User: What chemical problem does this site pose for a binder?

Expert: The target, a putative PIN family toxin component of a toxin-antitoxin system from Burkholderiales, offers helices and loops where acidic, basic and hydrophobic side chains lie close together. A binder has to cover nonpolar surface while giving partners to the polar groups it shields from water.

User: Here are the sequences.

Target: MERSERGAAVVLDTNVVLDWLVFEDPAVRPLADALADGRLSWIATEAMLDELRHVLTRPGLERWSERCAQALESAAAAVRTVEMPACDRPIPVCRDASDQKFIELALACNAPWLLTRDKELLRLARAARAAGTTVCPPAGWRAAG

Starting minibinder: MSRRGREREIRRRKERKILRHILAYETQALEQDIYDIIRAGDTSGEARALIRRNLAQIAENKRAYAAAA

Predicted complex (target, then binder):
Amino acid sequence: MERSERGAAVVLDTNVVLDWLVFEDPAVRPLADALADGRLSWIATEAMLDELRHVLTRPGLERWSERCAQALESAAAAVRTVEMPACDRPIPVCRDASDQKFIELALACNAPWLLTRDKELLRLARAARAAGTTVCPPAGWRAAG
Amino acid sequence: MSRRGREREIRRRKERKILRHILAYETQALEQDIYDIIRAGDTSGEARALIRRNLAQIAENKRAYAAAA
Repeated sequence: MERSERGAAVVLDTNVVLDWLVFEDPAVRPLADALADGRLSWIATEAMLDELRHVLTRPGLERWSERCAQALESAAAAVRTVEMPACDRPIPVCRDASDQKFIELALACNAPWLLTRDKELLRLARAARAAGTTVCPPAGWRAAG
Repeated sequence: MSRRGREREIRRRKERKILRHILAYETQALEQDIYDIIRAGDTSGEARALIRRNLAQIAENKRAYAAAA
């Protein structure tokens, strides 16, 4: 039986993954706990993971270099990599084209959550909510069902 | 603009957004170091030098943050 195999799907933008795995921001501790104990299931496409790997290896993270190395391994262990599904519903357009993939995946997979601090993704919250996806900051995530 | 040119622009925009995010966390860490020195009551020359270095780095980070906007 597979009833506990996956928690609720969550899409994380790249900066939220950094908050979780690199900066260990206390504000995202409940999110980190939910991911660790399977209440949430982090989904991402290969393109999102490529972006994360690129970021984790860029100059400017020397203060966190040990955590960045661990973050690559932790992300690989935690993520469920998915192909972007076909979606015949209209997808809200993000003004920042570099973030379009996150809202697209959340809606195409019917993920209950897209967690982001990005203002342009947050502008889409009302439209996403109508399609069943909550777009909010990571500190706003709650285990409410 | 060509497809490759658009893709490079999108990538550069993402890199600036990520850089701003990193700079914010580094600035917060530098500020916390200063607060910890003050809270401990450490008025030594070494503590004062560390505060000056951190304030200078914070100013530099704020300039880099603005430039990446």

What does aspartate in place of the binder's Tyr35 do?

Expert: All structures and outcomes here are computational estimates, and none has been measured. Tyr35, in the binder's first helix, has no lasting contact with the target. The variant outperforms the start in silico and becomes the best design so far. Aspartate makes no steady contact either, so the interface does not explain the gain.

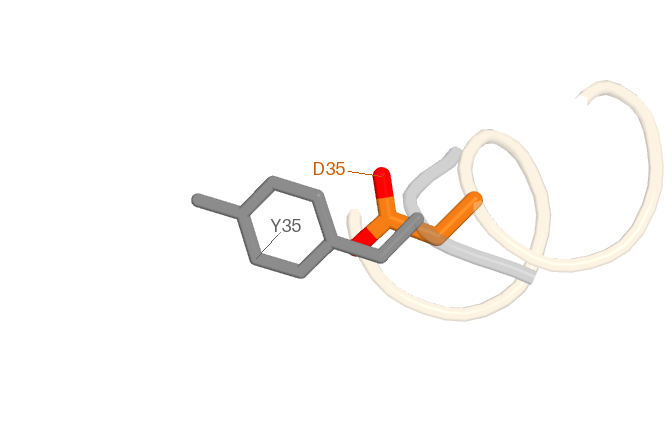
Aspartate in place of binder Tyr35, with the old side chain gray and the new one orange; target residues, blue in close-ups, are too distant to appear. Here and below, any dashes link polar atoms that lie close in one sampled model; the text counts only contacts that most of the models share.

User: And phenylalanine in place of Tyr25, in the same helix?

Expert: Tyr25 hydrogen-bonds to target Asp19 and Asp25, resting against them and against Phe23 and Trp64. Predicted affinity decreases sharply, so tyrosine stays. Phenylalanine keeps only the Phe23 contact, and binder His21 loses its hydrogen bond to the backbone of target Asn15. The missing hydroxyl probably leaves the aspartates without a donor.

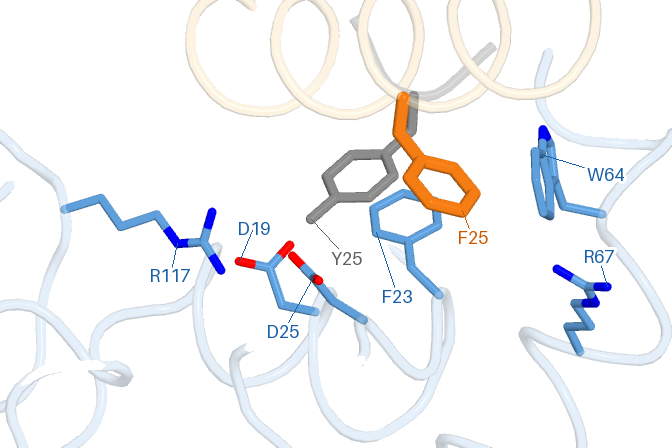
Phenylalanine in place of binder Tyr25, with target Asp19, Phe23, Asp25 and Trp64.

User: What about glutamate in place of Ile18, phenylalanine in place of Leu19 and glutamate in place of Asp33, together?

Expert: Ile18 lies against target Val55, Leu19 grazes target Arg58, and Asp33 forms a salt bridge with target Arg63. The variant underperforms badly in silico and is dropped. It has no reliably predicted placement. Burying a charge against valine could be costly, but no single mutation can be blamed.

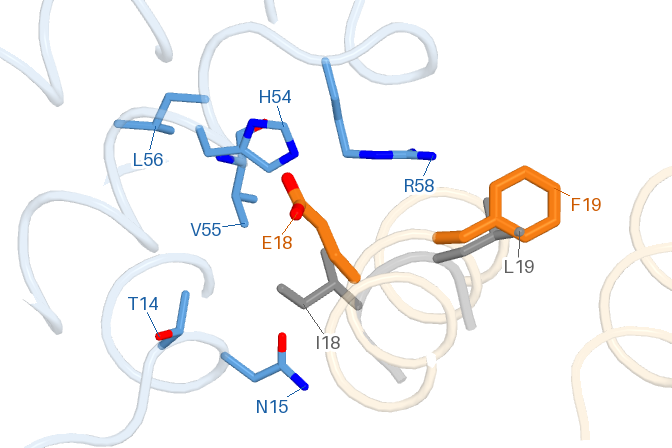
Glutamate and phenylalanine in place of binder Ile18 and Leu19, overlaid on the earlier pose, with target His54, Val55 and Arg58.

User: How does arginine in place of Lys17 fare?

Expert: Lys17 forms salt bridges with target Asp96, Asp99 and Asp118. Predicted affinity falls steeply, and lysine is kept. Arginine still pairs with Asp96 and Asp99 but misses Asp118. Its broad, flat guanidinium group may fit this cluster less well than lysine's compact ammonium group.

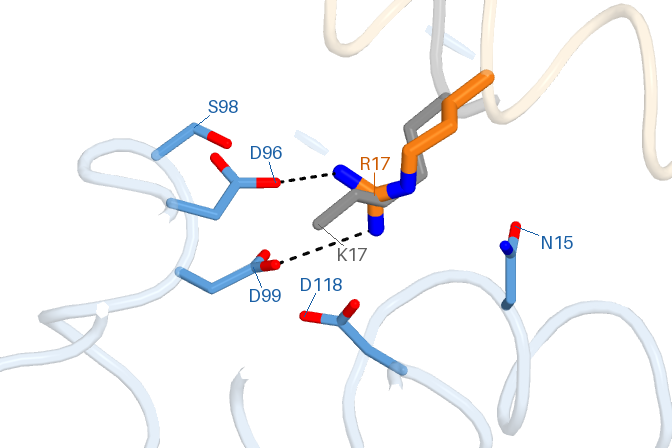
Arginine in place of binder Lys17, with target Asp96, Asp99 and Asp118.

User: Suppose there is isoleucine in place of Tyr25.

Expert: That replaces the ring and hydroxyl facing target Asp19, Phe23, Asp25 and Trp64. The variant underperforms the best design so far in silico and is set aside. Isoleucine touches Phe23 and Trp64 but cannot hydrogen-bond to the aspartates, which suggests that nonpolar contact is not enough here.

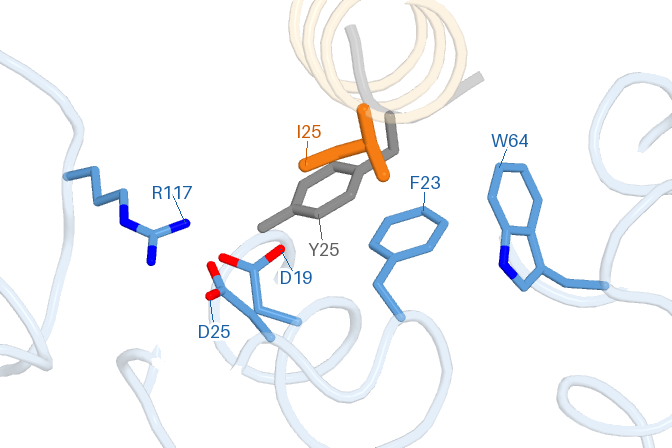
Isoleucine in place of binder Tyr25, with target Asp19, Phe23, Asp25 and Trp64.

User: And aspartate in place of Tyr25?

Expert: Here a carboxylate takes over from the tyrosine that donates to the target's aspartates. There is a large decrease in predicted affinity, so tyrosine remains. The model cannot place this variant with confidence; repulsion from target Asp19 and Asp25 is a plausible cause.

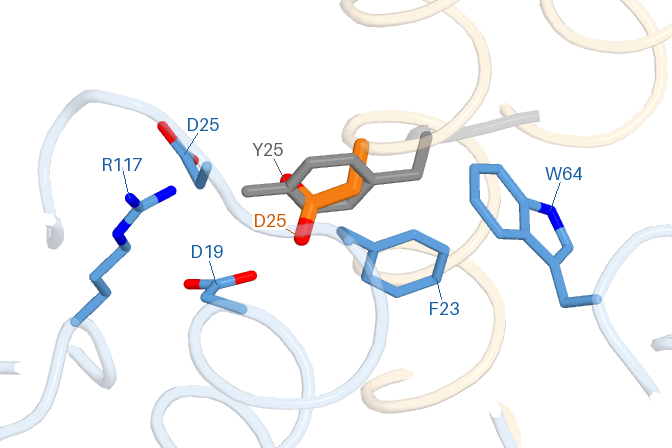
Aspartate in place of binder Tyr25, with target Asp19, Phe23, Asp25 and Trp64.

User: What happens with asparagine in place of Lys17?

Expert: Lys17 is the partner of the target's Asp96, Asp99 and Asp118 cluster. Predicted affinity decreases, and the mutation is not kept. Asparagine hydrogen-bonds to target Asn15, and binder Tyr25 gains a hydrogen bond to target Arg117, but these apparently cannot make up for the lost salt bridges.

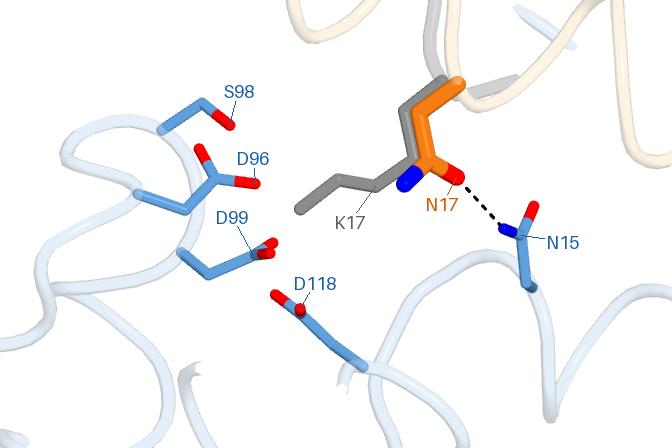
Asparagine in place of binder Lys17, with target Asn15, Asp96, Asp99 and Asp118.

User: What about lysine in place of Tyr25?

Expert: This gives up tyrosine's hydrogen bonds to target Asp19 and Asp25 and its ring against Phe23 and Trp64. The variant outperforms in silico and is now the best design so far. Lysine forms salt bridges with those aspartates and lies along Phe23. Binder His21 also meets Phe23, while losing its bond to the target's Asn15 backbone. A positively charged donor seems to suit the acidic pair even better than a hydroxyl, despite target Arg117 nearby.

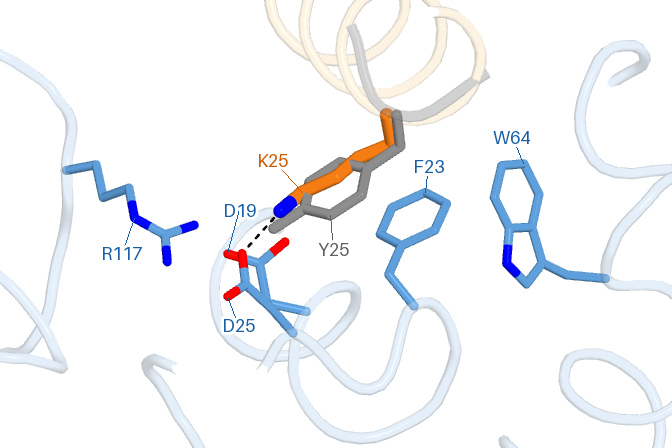
Lysine in place of binder Tyr25, with target Asp19, Phe23, Asp25 and Arg117.

User: What does glutamine in place of Ala64 do?

Expert: Ala64 is in the binder's second helix, with no persistent target contact. Predicted affinity is essentially unchanged, so alanine stays. Glutamine makes no steady contact either, and binder Glu15 loses its hydrogen bond to target His54 at no evident cost.

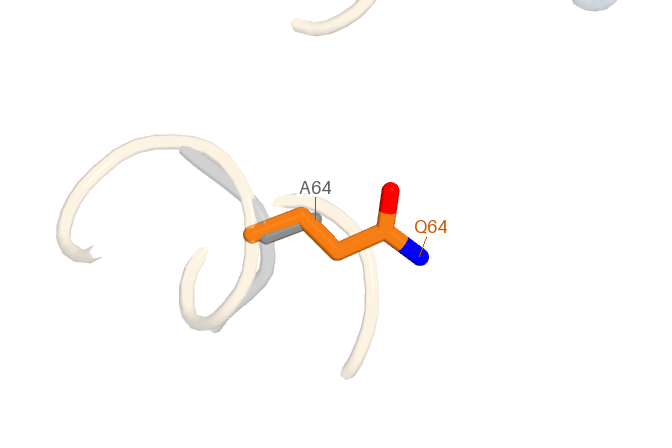
Glutamine in place of binder Ala64, with no target residue close enough to draw.

User: And threonine in place of Leu50?

Expert: Leu50, also in the second helix, does not consistently touch the target. The variant performs about equally in silico and is not adopted. Threonine likewise stays out of the interface, which probably explains the tolerance.

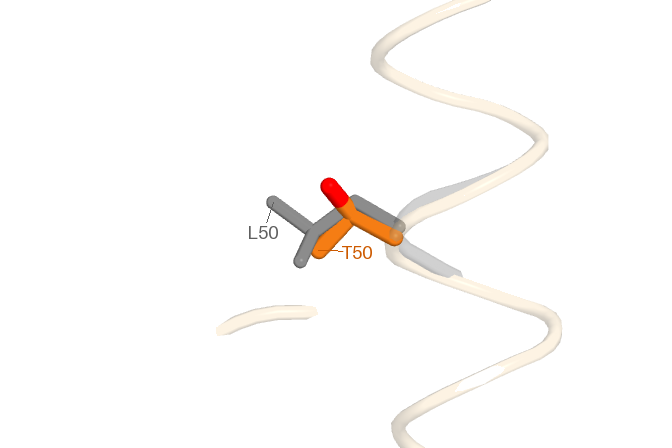
Threonine in place of binder Leu50, with no target residue close enough to draw.

User: How about proline in place of Asp33?

Expert: Asp33, in the first helix, pairs with Arg63 on a target loop. Predicted affinity decreases, and aspartate is retained. Proline has no steady target contact, and binder His21 comes away from target Phe23. The lost salt bridge may be responsible, or proline may distort the helix, since it lacks a backbone amide hydrogen.

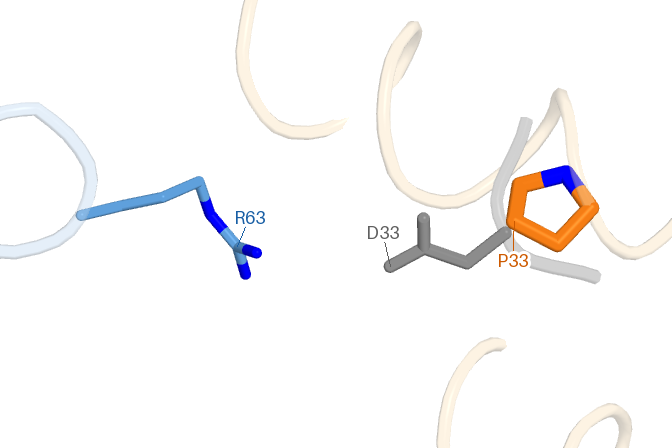
Proline in place of binder Asp33, with target Arg63.

User: What if methionine in place of Lys14, histidine in place of Glu26 and glutamine in place of Ala64 come together?

Expert: Lys14 lies against target Glu51 and Ser98 and forms salt bridges with Glu51 and Asp99, close to the target's positive Lys101. Glu26 rests on target Trp64, and binder Ala64 has no steady contact. Predicted affinity increases, and all three mutations enter the best design so far.

Met14 keeps the contact with Glu51, His26 rests on Trp64, and Gln64 stays out of the interface. Binder Glu15 now leans on target His54 and gains a salt bridge with target Arg58. Less repulsion from Lys101 could help, as could a ring against tryptophan. Glutamine alone was neutral, which points toward the other mutations without separating them.

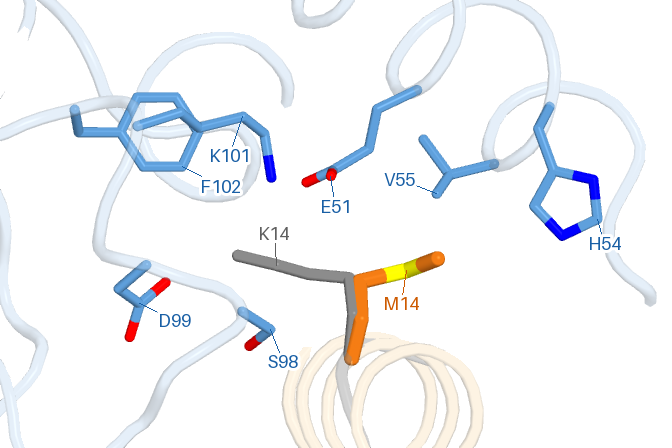
Methionine in place of binder Lys14, with target Glu51, Ser98, Asp99 and Lys101.

User: What comes of glutamate in place of Lys17?

Expert: Lys17 still bridges target Asp96, Asp99 and Asp118. This variant underperforms in silico and is discarded. Glutamate puts a negative charge near those residues and target Asp13, so repulsion is likely. Yet arginine cost more in its own comparison, so charge alone cannot explain this position.

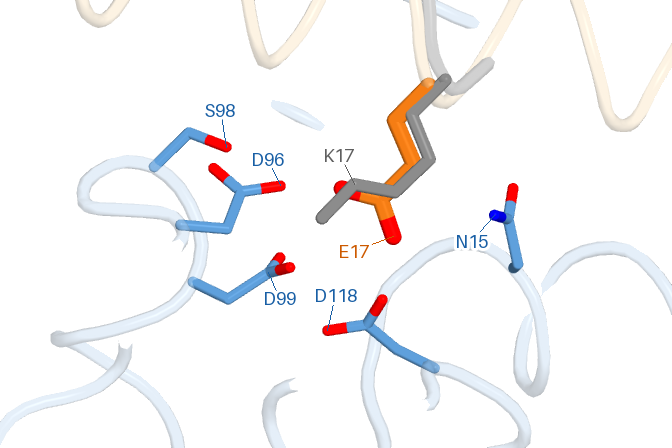
Glutamate in place of binder Lys17, with target Asp96, Asp99 and Asp118.

User: And glutamine in place of Ala29?

Expert: Ala29, in the first helix, nestles against target Arg63 and Trp64. Predicted affinity goes down, so alanine stays. Glutamine touches Arg63 but loses Trp64, perhaps because a small side chain lets the helix approach this loop more closely.

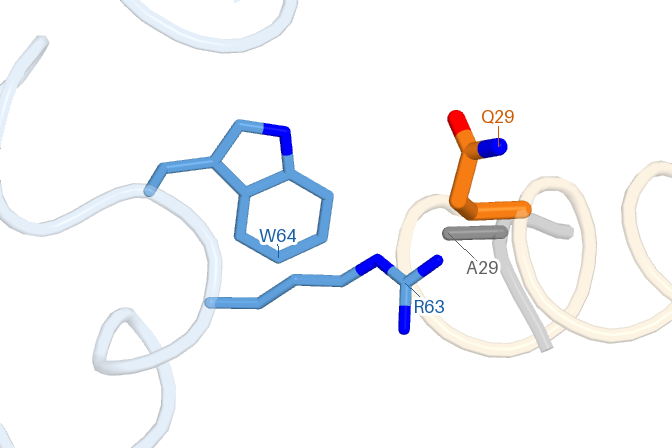
Glutamine in place of binder Ala29, with target Arg63 and Trp64.

User: What about phenylalanine in place of Lys17?

Expert: An aromatic ring replaces the charge that pairs with target Asp96, Asp99 and Asp118. The variant underperforms by a wide margin in silico and is not carried forward. Phenylalanine presses against target Asn15 and Asp118 without any salt bridge, probably shielding polar groups from water while offering them no partner.

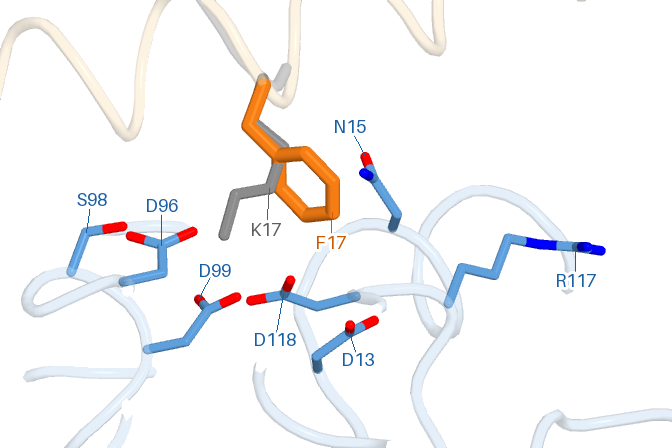
Phenylalanine in place of binder Lys17, with target Asn15, Asp96, Asp99 and Asp118.

User: How does glutamate in place of Leu30 do?

Expert: Leu30, in the first helix, only brushes target Arg63. Predicted affinity decreases greatly, and leucine remains. Glutamate finds no steady partner, even with that arginine close. Nearby contacts shift: binder Ile22 leaves target Gly60, binder His26 hydrogen-bonds to that glycine's backbone, and binder Lys25 meets target Trp64. These changes do not readily explain so large a loss.

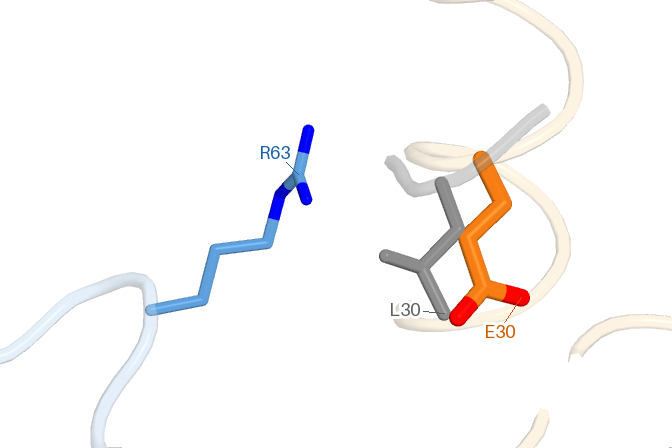
Glutamate in place of binder Leu30, with target Arg63.

User: And threonine in place of Leu19?

Expert: Leu19 makes only glancing contact with target Arg58. Predicted affinity holds about level, so the best design so far keeps leucine. Threonine hydrogen-bonds to Arg58, and binder Glu15 settles against that arginine while binder Ile22 leaves it. The gains and losses may simply offset each other.

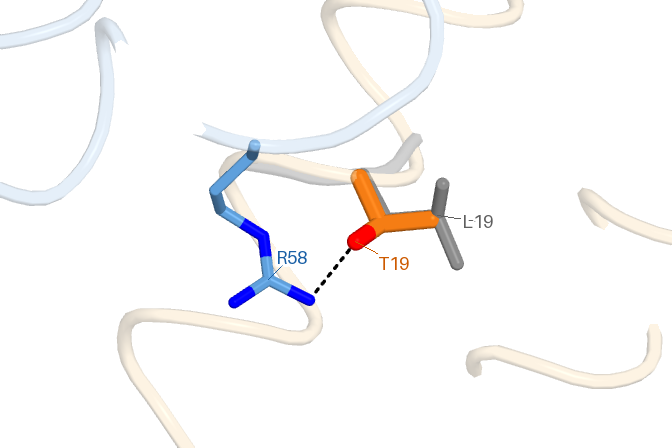
Threonine in place of binder Leu19, with target Arg58.

User: What about glutamate in place of Ile10, arginine in place of Ile18 and glutamate in place of Lys25, combined?

Expert: Ile10 covers target Ala97 and Ser98, Ile18 sits against target Thr14, Val55 and Arg58, and Lys25 pairs with target Asp19 and Asp25. The variant underperforms severely in silico and is dropped. No dependable bound arrangement emerges. Charges replace hydrophobic contacts and an acid faces acids, so any of the mutations could contribute.

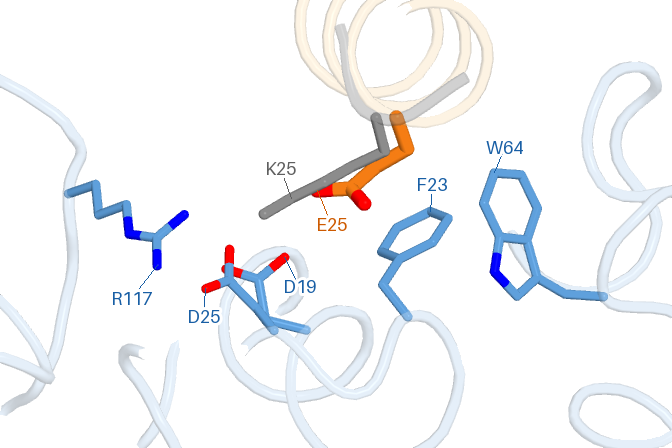
Glutamate in place of binder Lys25, overlaid on the earlier pose, with target Asp19, Phe23 and Asp25.

User: What does methionine in place of Ile10 do?

Expert: Ile10 lies on target Ala97 and Ser98. Predicted affinity shows no clear change, and isoleucine stays. Methionine covers the same residues, suggesting that either nonpolar shape serves.

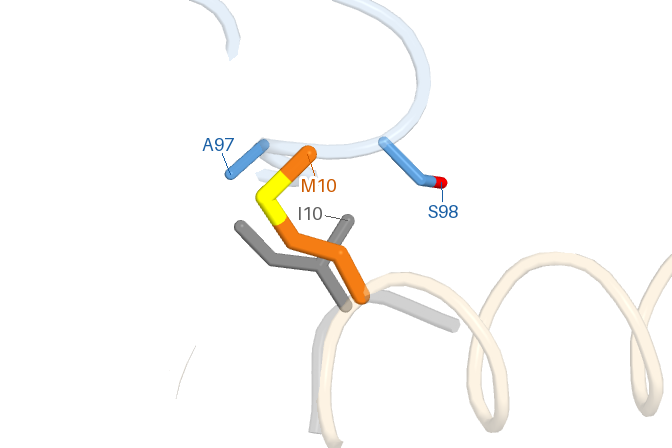
Methionine in place of binder Ile10, with target Ala97 and Ser98.

User: Which design is best overall?

Expert: It is the one carrying Met14, Lys25, His26, Asp35 and Gln64. It far outperforms the start in silico, and its interface is predicted with confidence.

Its sequence: MSRRGREREIRRRMERKILRHILAKHTQALEQDIDDIIRAGDTSGEARALIRRNLAQIAENKRQYAAAA

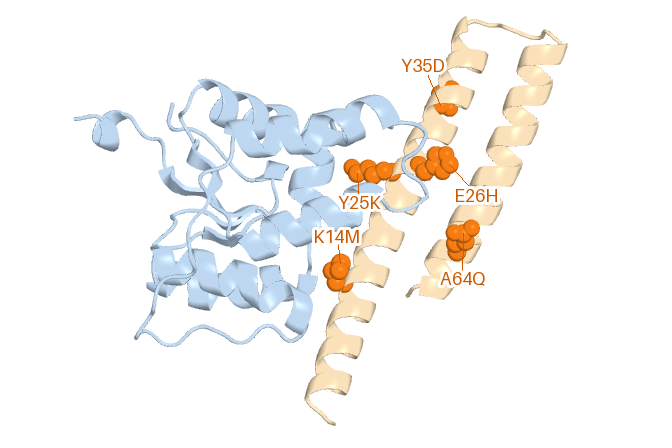
The whole final complex, with the target pale blue, the binder pale orange and side chains that differ from the start as orange spheres.

User: So what does this target want from a binder?

Expert: The predictions favor one helix that supplies lysines to the target's acidic patches. Binder position 17 needs lysine for target Asp96, Asp99 and Asp118; every replacement tried, even arginine, lowers predicted affinity. Position 25 needs a donor for target Asp19 and Asp25, with lysine ahead of tyrosine.

Around these, the modelled interface uses nonpolar binder residues: isoleucine or methionine at 10 on target Ala97 and Ser98, Ile18 on target Val55, and Ile22 on target Arg58, Gly60 and Leu61. Small Ala29 suits target Arg63 and Trp64. Binder Glu15 and Asp33 pair with target Arg58 and Arg63 respectively, and binder His21 hydrogen-bonds to target Asp19. Met14 and His26 are favored only as part of a combination, and Asp35 for no evident interface reason.

The predictions argue against acidic or purely hydrophobic side chains at binder positions 17 and 25, glutamine at 29, glutamate at 30 and proline at 33. Charges at 10 and 18 are also suspect, though they appear only alongside other mutations.